# Designing a nanobody against Cupin

The target is Cupin from Francisella adeliensis: MASNTIQNKSQEKIFDINPENSDEEVFKELYASKNVTIEKILSYGQTTPSNEPYIQDHDEWVLIVEGSAKLKLDDKEYSLTKGESLFVPKNVKHWVTYTENPTIWLAVHIKD

The starting nanobody, numbered sequentially along its chain, is: EVQLVESGGGLVQAGGSLRLSCVASGIDISKYRQAWYRQPPGNERDWVATIRGKSITSADSVKGRFTVSRDNAKNTLYLQMNSLEPEDTATYYCWDRRHKIWGQGTLVTVSS

Computed backbone of the complex, before any changes:
């Protein structure tokens, strides 16, 4: 590969976790285009404060790769374990109310 | 070694706009949740807005008027403040939860 060509870098290993004593979630963008962003999320028991619900103007699809989590969308709660996914529609308030330490998520953000 | 430096504050008339910047060094802000807080004169620090991966949320008092964003290439967090009101007068801080570090703050004064 010549100096003026693309050099491949190490790809993110989806099942890798950060050090066991992480006090904060870690995010890694895996892919981005004008309409789609794919990111890996590592949670170590963090939750969304009840007074800080997320709401976004784009659709999101999430998959639990390892571990487990609970999400509240408006007034409904969903429990997800490894291999389960959930569609989070735009403009819907949502909270992560529980994450197992550790939980690995794959999130796909979809913009029109 | 981690440092957060806010800028962009100043005096503005009610109804005006300001864009605050928070330049980070010693950390990669794209990997972690980032937030803006503000401290009105004589009051406690209040949460303003959070960016978590590709998701954003803001306090009800600023919803629709303030927007958090970031430029990962510049390692910089932004707060776009529109339709400013005198009640928005405060020192604005960015917060790095991973390292528990505040910036020095930037003063915003909104005159009627």
């Amino acid at each position: 590969m010549a100096s003026n060509t693309i050099q491949n870098k190490s790809q993110e290993k989806i099942f890798d976790i950060n050090p066991e004593n992480s006090d904060e979630e870690v995010f890694k963008e895996l892919y981005a285009s004008k309409n789609v962003t794919i990111e890996k999320i590592l949670s170590y028991g963090q939750t969304t404060p009840s007074n800080e619900p997320y709401i976004q103007d784009h659709d999101e699809w999430v998959l639990i790769v390892e571990g487990s989590a609970k999400l509240k969308l408006d007034d409904k709660e969903y429990s997800l374990t490894k291999g389960e996914s959930l569609f989070v529609p735009k403009n819907v308030k949502h909270w992560v109310t529980y994450t197992e330490n550790p939980t690995i998520w794959l999130a796909v953000h979809i913009k029109d | 070694e981690v440092q957060l430096v806010e800028s962009g504050g100043g005096l503005v008339q009610a109804g005006g706009s300001l864009r605050l910047s928070c330049v980070a060094s010693g950390i990669d802000i794209s990997k972690y949740r980032q937030a803006w807080y503000r401290q009105p004169p004589g009051n406690e620090r209040d949460w303003v807005a959070t960016i978590r991966g590709k998701s954003i949320t803001s306090a009800d008092s600023v919803k629709g008027r303030f927007t958090v964003s970031r430029d990962n290439a510049k390692n910089t967090l932004y707060l776009q403040m529109n339709s400013l009101e005198p009640e928005d007068t405060a020192t604005y801080y960015c917060w790095d939860r991973r390292h528990k570090i505040w910036g020095q703050g930037t003063l915003v004064t909104v005159s009627s």

All structures and outcomes here are computed rather than measured, so real binding may differ.

## The CDR2 loop

Problem: Rank G53H against the parent, meaning the best design so far. Which should bind more strongly?

Solution: The parent is predicted to bind more strongly. Binder Gly53 grazes target Phe27 and Glu39, and with histidine the nanobody cannot be placed reliably. The ring may lack room.

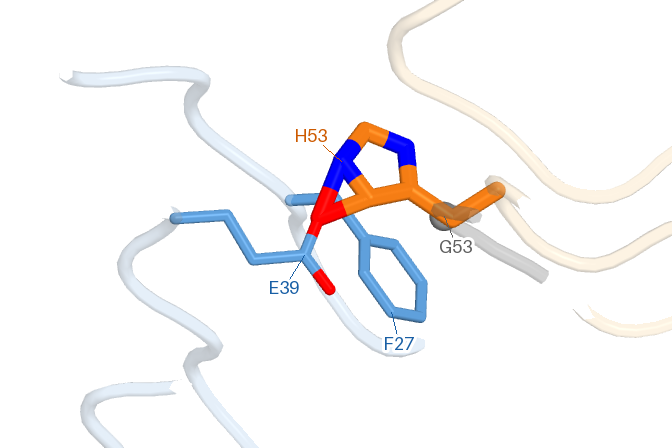
G53H is shown with target Phe27 and Glu39, the old residue gray, the new orange and the target blue. Only one of the repeated predictions is pictured each time, with dashes for its possible hydrogen bonds; the text goes by what most predictions agree on, which may be fewer bonds.

Problem: Should T50S/R52S/I56V bind worse than the parent?

Solution: Yes, it is predicted to bind worse, and its placement is uncertain. Binder Arg52 had formed a salt bridge with target Glu25 and rested against target Phe27 and Tyr54, while binder Thr50 and Ile56 made only glancing contacts. Losing arginine is a plausible cause, but is not isolated here.

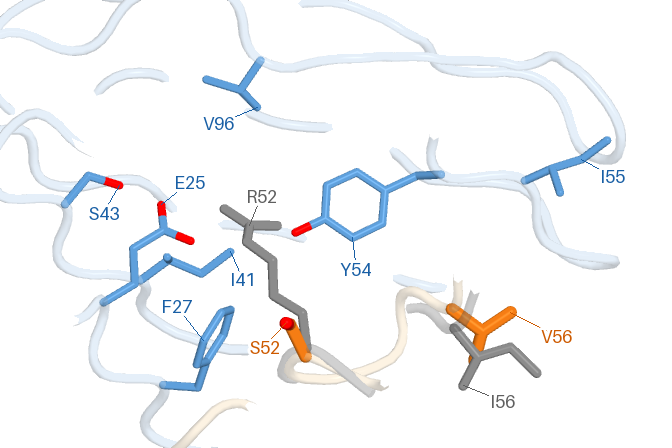
R52S and I56V appear with target residues including Glu25, Phe27, Tyr54 and Ile55.

Problem: True or false: K54G should bind less tightly than the parent.

Solution: False; it is predicted to bind more tightly and becomes the parent. Binder Lys54 had paired with target Glu29 and leaned on target Thr37 and His109. Glycine instead makes a backbone hydrogen bond to target Glu39, perhaps because a trimmer loop settles more easily. Binder Arg98 also gains a salt bridge to target Asp23.

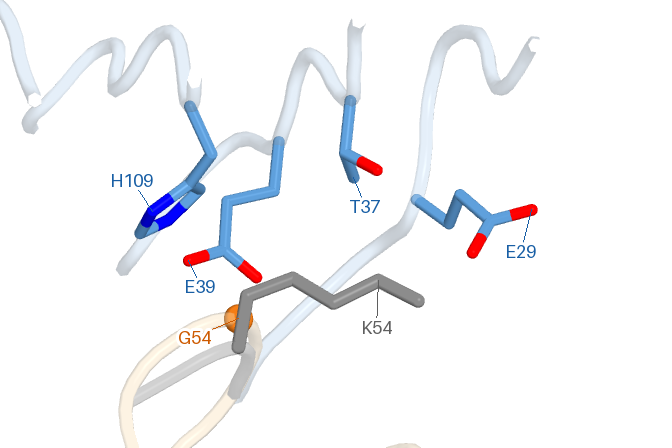
K54G appears with target Glu29, Thr37, Glu39 and His109.

## CDR1 and the flanks of CDR2

Problem: Which should bind more strongly, R33Y/T50R/G53T or the parent?

Solution: The prediction favors the parent. The mutations remove binder Arg33, which bridged to target Glu24 and Glu25, and enlarge two lightly contacting residues. No dependable arrangement emerges, so contacts cannot assign the blame.

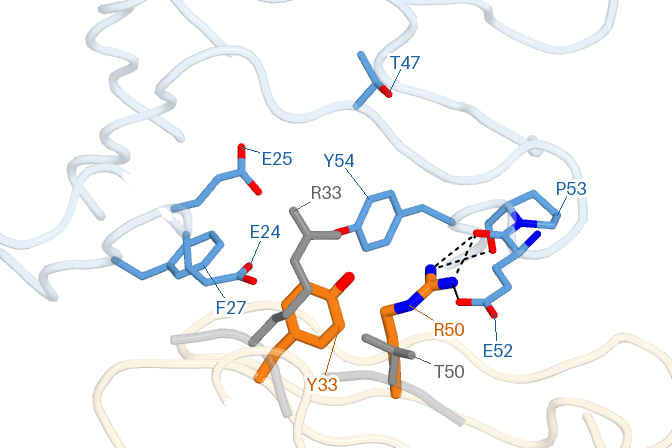
R33Y and T50R appear with target residues including Glu24, Glu25, Glu52 and Tyr54.

Problem: Would R33L be expected to bind worse than the parent?

Solution: No, it should bind about the same, and the parent stays. Leucine gives up the salt bridges to target Glu24 and Glu25 and only brushes target Tyr54, while binder Arg98 loses its bridge to target Asp23. New packing of binder Ser55 against target Tyr54 may partly compensate.

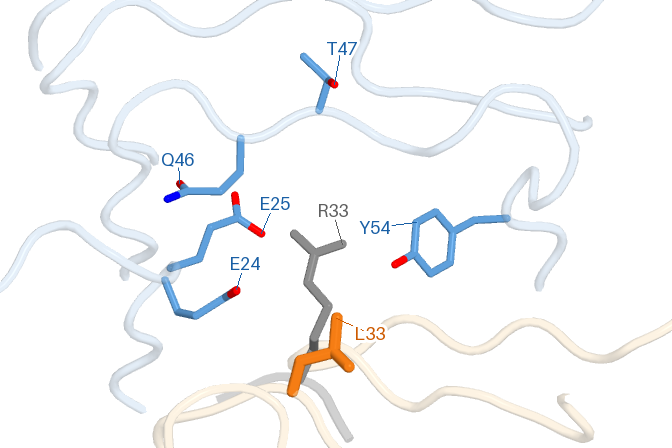
R33L appears with target residues including Glu24, Glu25 and Tyr54.

Problem: True or false: S58Y should weaken binding.

Solution: False; predicted binding is roughly equal, and serine stays. Neither side chain holds a steady target contact, so the ring probably has nothing to grip.

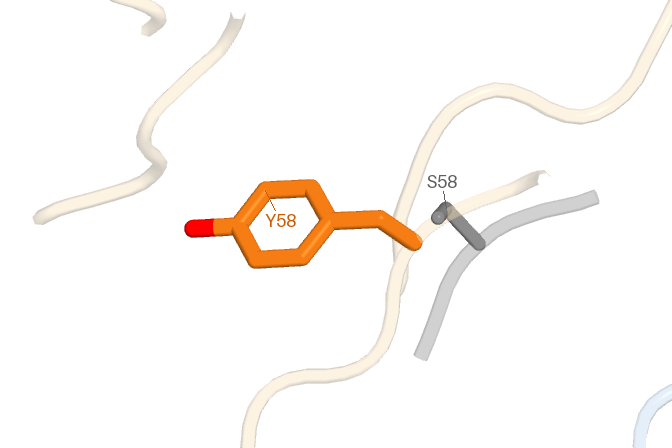
S58Y is shown with no target residue close enough to draw.

## CDR1 and CDR3

Problem: Rank S30G/R97G/R98K against the parent: which should bind more strongly?

Solution: The new design is predicted to be stronger, and all three mutations carry forward. Binder position 30 skims target Phe27 either way, and Gly97 surrenders arginine's packing and salt bridge with target Glu24. Binder Lys98 keeps the bridge to target Asp23, trading contact with target Glu24 for packing and a hydrogen bond with Asn21. Binder Ser55 also settles against target Tyr54. No single mutation can take the credit.

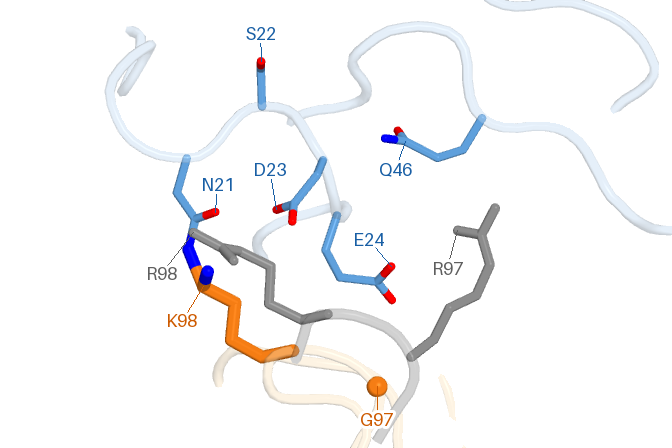
R98K and R97G appear with target residues including Asn21, Asp23 and Glu24.

## Across CDR2 and CDR1

Problem: Should I56T bind worse than the parent?

Solution: No, the prediction is about the same, so isoleucine stays. Both residues merely graze target Tyr54 and Ile55, with threonine also brushing target Gln56. Isoleucine's hydrophobicity seems to add little.

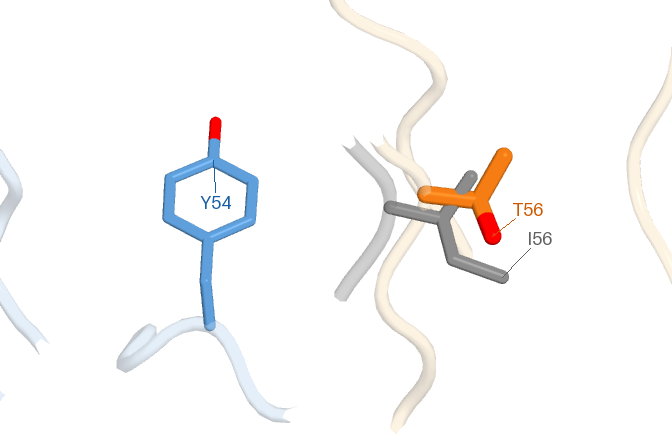
I56T appears with target Tyr54.

Problem: True or false: R33I should bind less tightly than the parent.

Solution: True; predicted binding is far weaker. Binder Arg33 had packed and paired with target Glu24, whereas isoleucine lies against target Phe27. Leucine was tolerated earlier, but that parent also had Arg97 to pair with target Glu24. Arg33 may matter more without it, or isoleucine's branching may fit poorly.

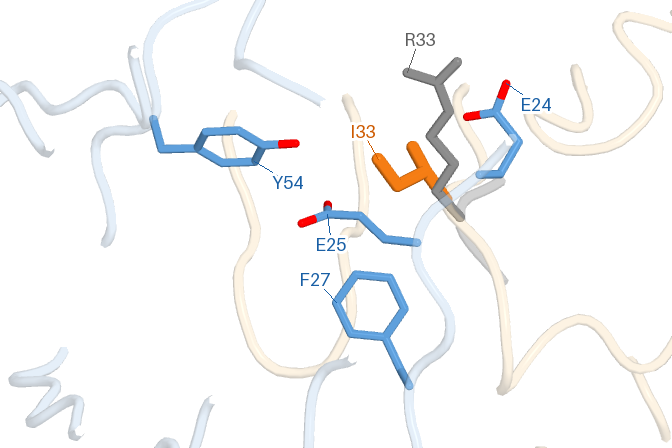
R33I appears with target Glu24, Glu25, Phe27 and Tyr54.

Problem: Which should bind more strongly, S55D or the parent?

Solution: S55D is predicted to be stronger and becomes the parent. Aspartate preserves serine's packing against target Tyr54 and adds hydrogen bonds to target Gln56 and His94. Binder Ile56 also gains a backbone hydrogen bond with target Ile55. These gains apparently outweigh repulsion from nearby target Glu60.

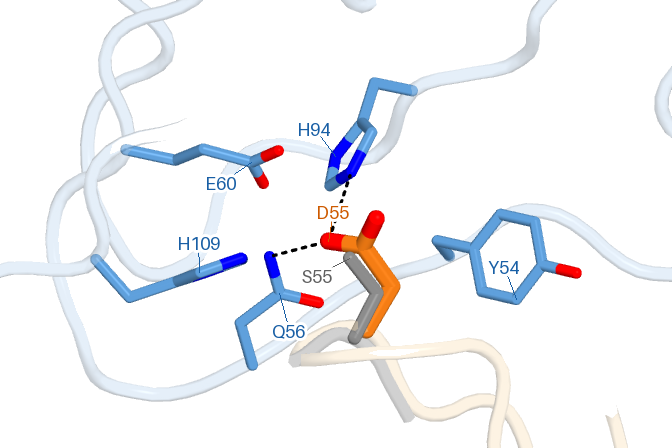
S55D appears with target Tyr54, Gln56, Glu60, His94 and His109.

Problem: In deciding what to keep, should we expect R52L to bind worse?

Solution: Yes, it is predicted to be far worse, with no reliable placement. Leucine cannot reproduce binder Arg52's salt bridge to target Glu25, and may fit target Phe27 and Tyr54 less well than arginine's long, flat-ended side chain. This agrees with the earlier design containing R52S.

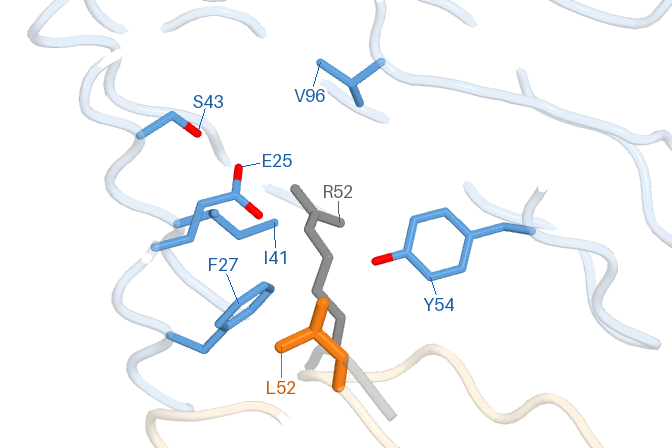
R52L appears with target residues including Glu25, Phe27 and Tyr54.

## The CDR3 edge

Problem: True or false: K98N should loosen binding.

Solution: False; computed binding is roughly equal, and lysine stays. Asparagine loses the bonds to target Asn21 and Asp23 and scarcely reaches Glu24. Binder Tyr32 gains packing against target Glu24 and Val26, possibly offsetting the loss.

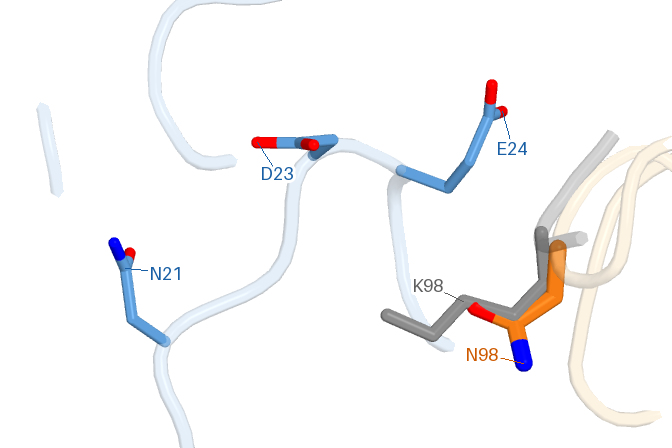
K98N appears with target Asn21, Asp23 and Glu24.

## CDR2 and its surroundings

Problem: Rank G54R against the parent: which should bind more strongly?

Solution: The parent is predicted to be stronger. Arginine keeps the backbone bond to target Glu39 and lies against target Thr37, Glu39 and His109, but binder Asp55 loses its hydrogen bond to target His94. Both lysine and arginine trail glycine here, suggesting that a long, positive side chain hinders the loop's fit.

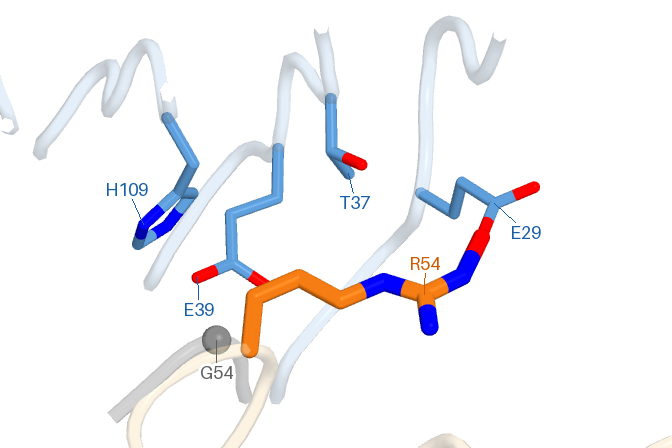
G54R appears with target Glu29, Thr37, Glu39 and His109.

Problem: Should R33S/D55A/I56F bind worse than the parent?

Solution: Yes, it is predicted to bind worse. Binder position 33 loses its salt bridge to target Glu24, position 55 its hydrogen bonds to target Gln56 and His94, and position 56 its backbone bond to target Ile55. The replacements make only faint contacts, and any of these losses could contribute.

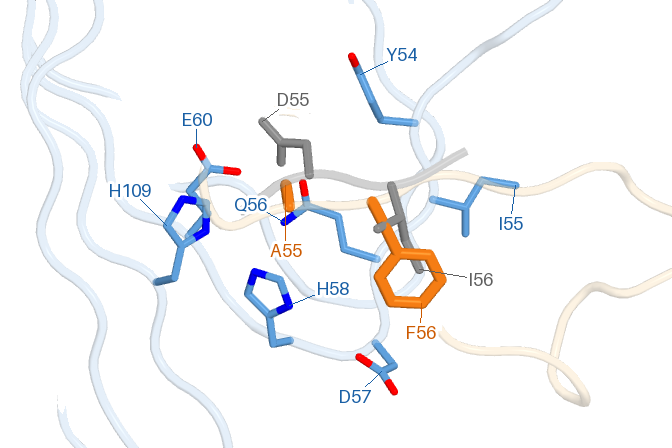
D55A and I56F appear with target residues including Tyr54, Ile55, Gln56 and His58.

Problem: True or false: G53V should bind less tightly than the parent.

Solution: True, modelled binding is weaker. Valine presses against target Phe27, Glu29 and Glu39, where glycine hardly made contact. However, binder Arg52 switches its salt bridge from target Glu25 to Glu39, and binder Gly54 shifts its backbone bond from target Glu39 to His109. As with histidine, added bulk may displace the loop.

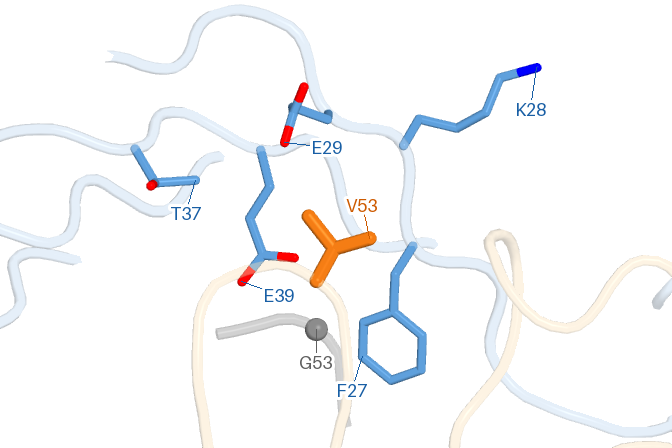
G53V appears with target residues including Phe27, Glu29 and Glu39.

Problem: Which should bind more strongly, T57G or the parent?

Solution: T57G is predicted to be far stronger and becomes the parent. Threonine had hydrogen-bonded to the backbone of target Pro53 and rested on target Tyr54; glycine only skims them. Yet binder Tyr37 now hydrogen-bonds to target Glu52, binder Trp47 meets target Pro53, and binder Thr50 meets target Tyr54. Removing the side chain may let this target loop nestle against the framework.

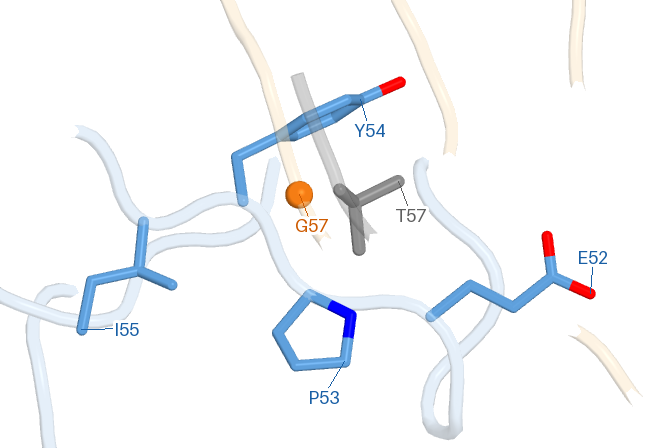
T57G appears with target Glu52, Pro53, Tyr54 and Ile55.

Problem: Would S58G be expected to bind worse than the parent?

Solution: No, it should bind about the same, and serine stays. Either residue just brushes target Pro53, so, as with S58Y, this side chain seems unimportant.

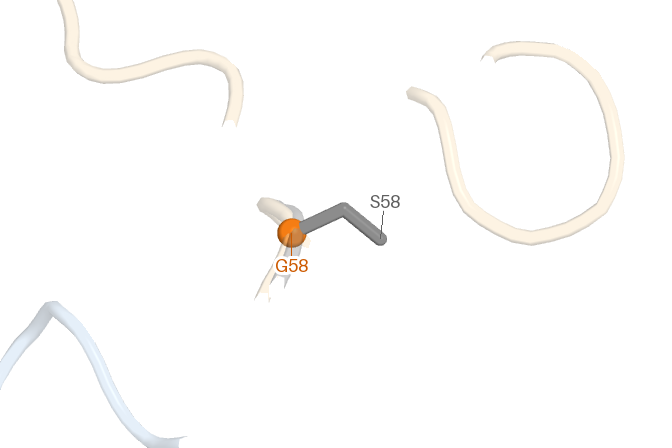
S58G is shown with no target residue close enough to draw.

## The whole interface

The best design carries S30G/K54G/S55D/T57G/R97G/R98K and is predicted to bind far better than the start, with a confidently modelled interface: EVQLVESGGGLVQAGGSLRLSCVASGIDIGKYRQAWYRQPPGNERDWVATIRGGDIGSADSVKGRFTVSRDNAKNTLYLQMNSLEPEDTATYYCWDGKHKIWGQGTLVTVSS

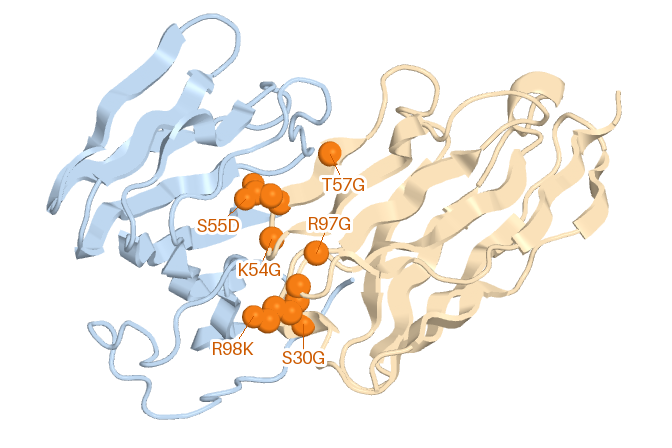
The final complex shows the target in pale blue and the binder in pale orange, with changed side chains as orange spheres.

The predictions favor positive charge facing the target's acidic stretch from Asp23 to Glu25. Binder Arg52 is the clearest case, combining a salt bridge with packing against aromatic rings. Binder Arg33 looks valuable in designs lacking Arg97. Binder Lys98 and Lys100 also pair with this stretch, although Lys98 is replaceable.

In CDR2, the predictions favor glycine at 53, 54 and 57, and aspartate at 55 to hydrogen-bond with target Gln56 and His94. Backbone bonds join binder Lys31 to target Phe27 and binder Ile56 to target Ile55. Framework Tyr37 and Trp47 engage the target loop around Glu52, and binder Asp60 pairs with target Lys93, though these three binder positions are never varied.

The predictions argue against replacing binder Arg52, adding bulk at 53 or 57, or placing long, positive side chains at 54. At those three glycines, leaving room appears to be worth more than adding contacts.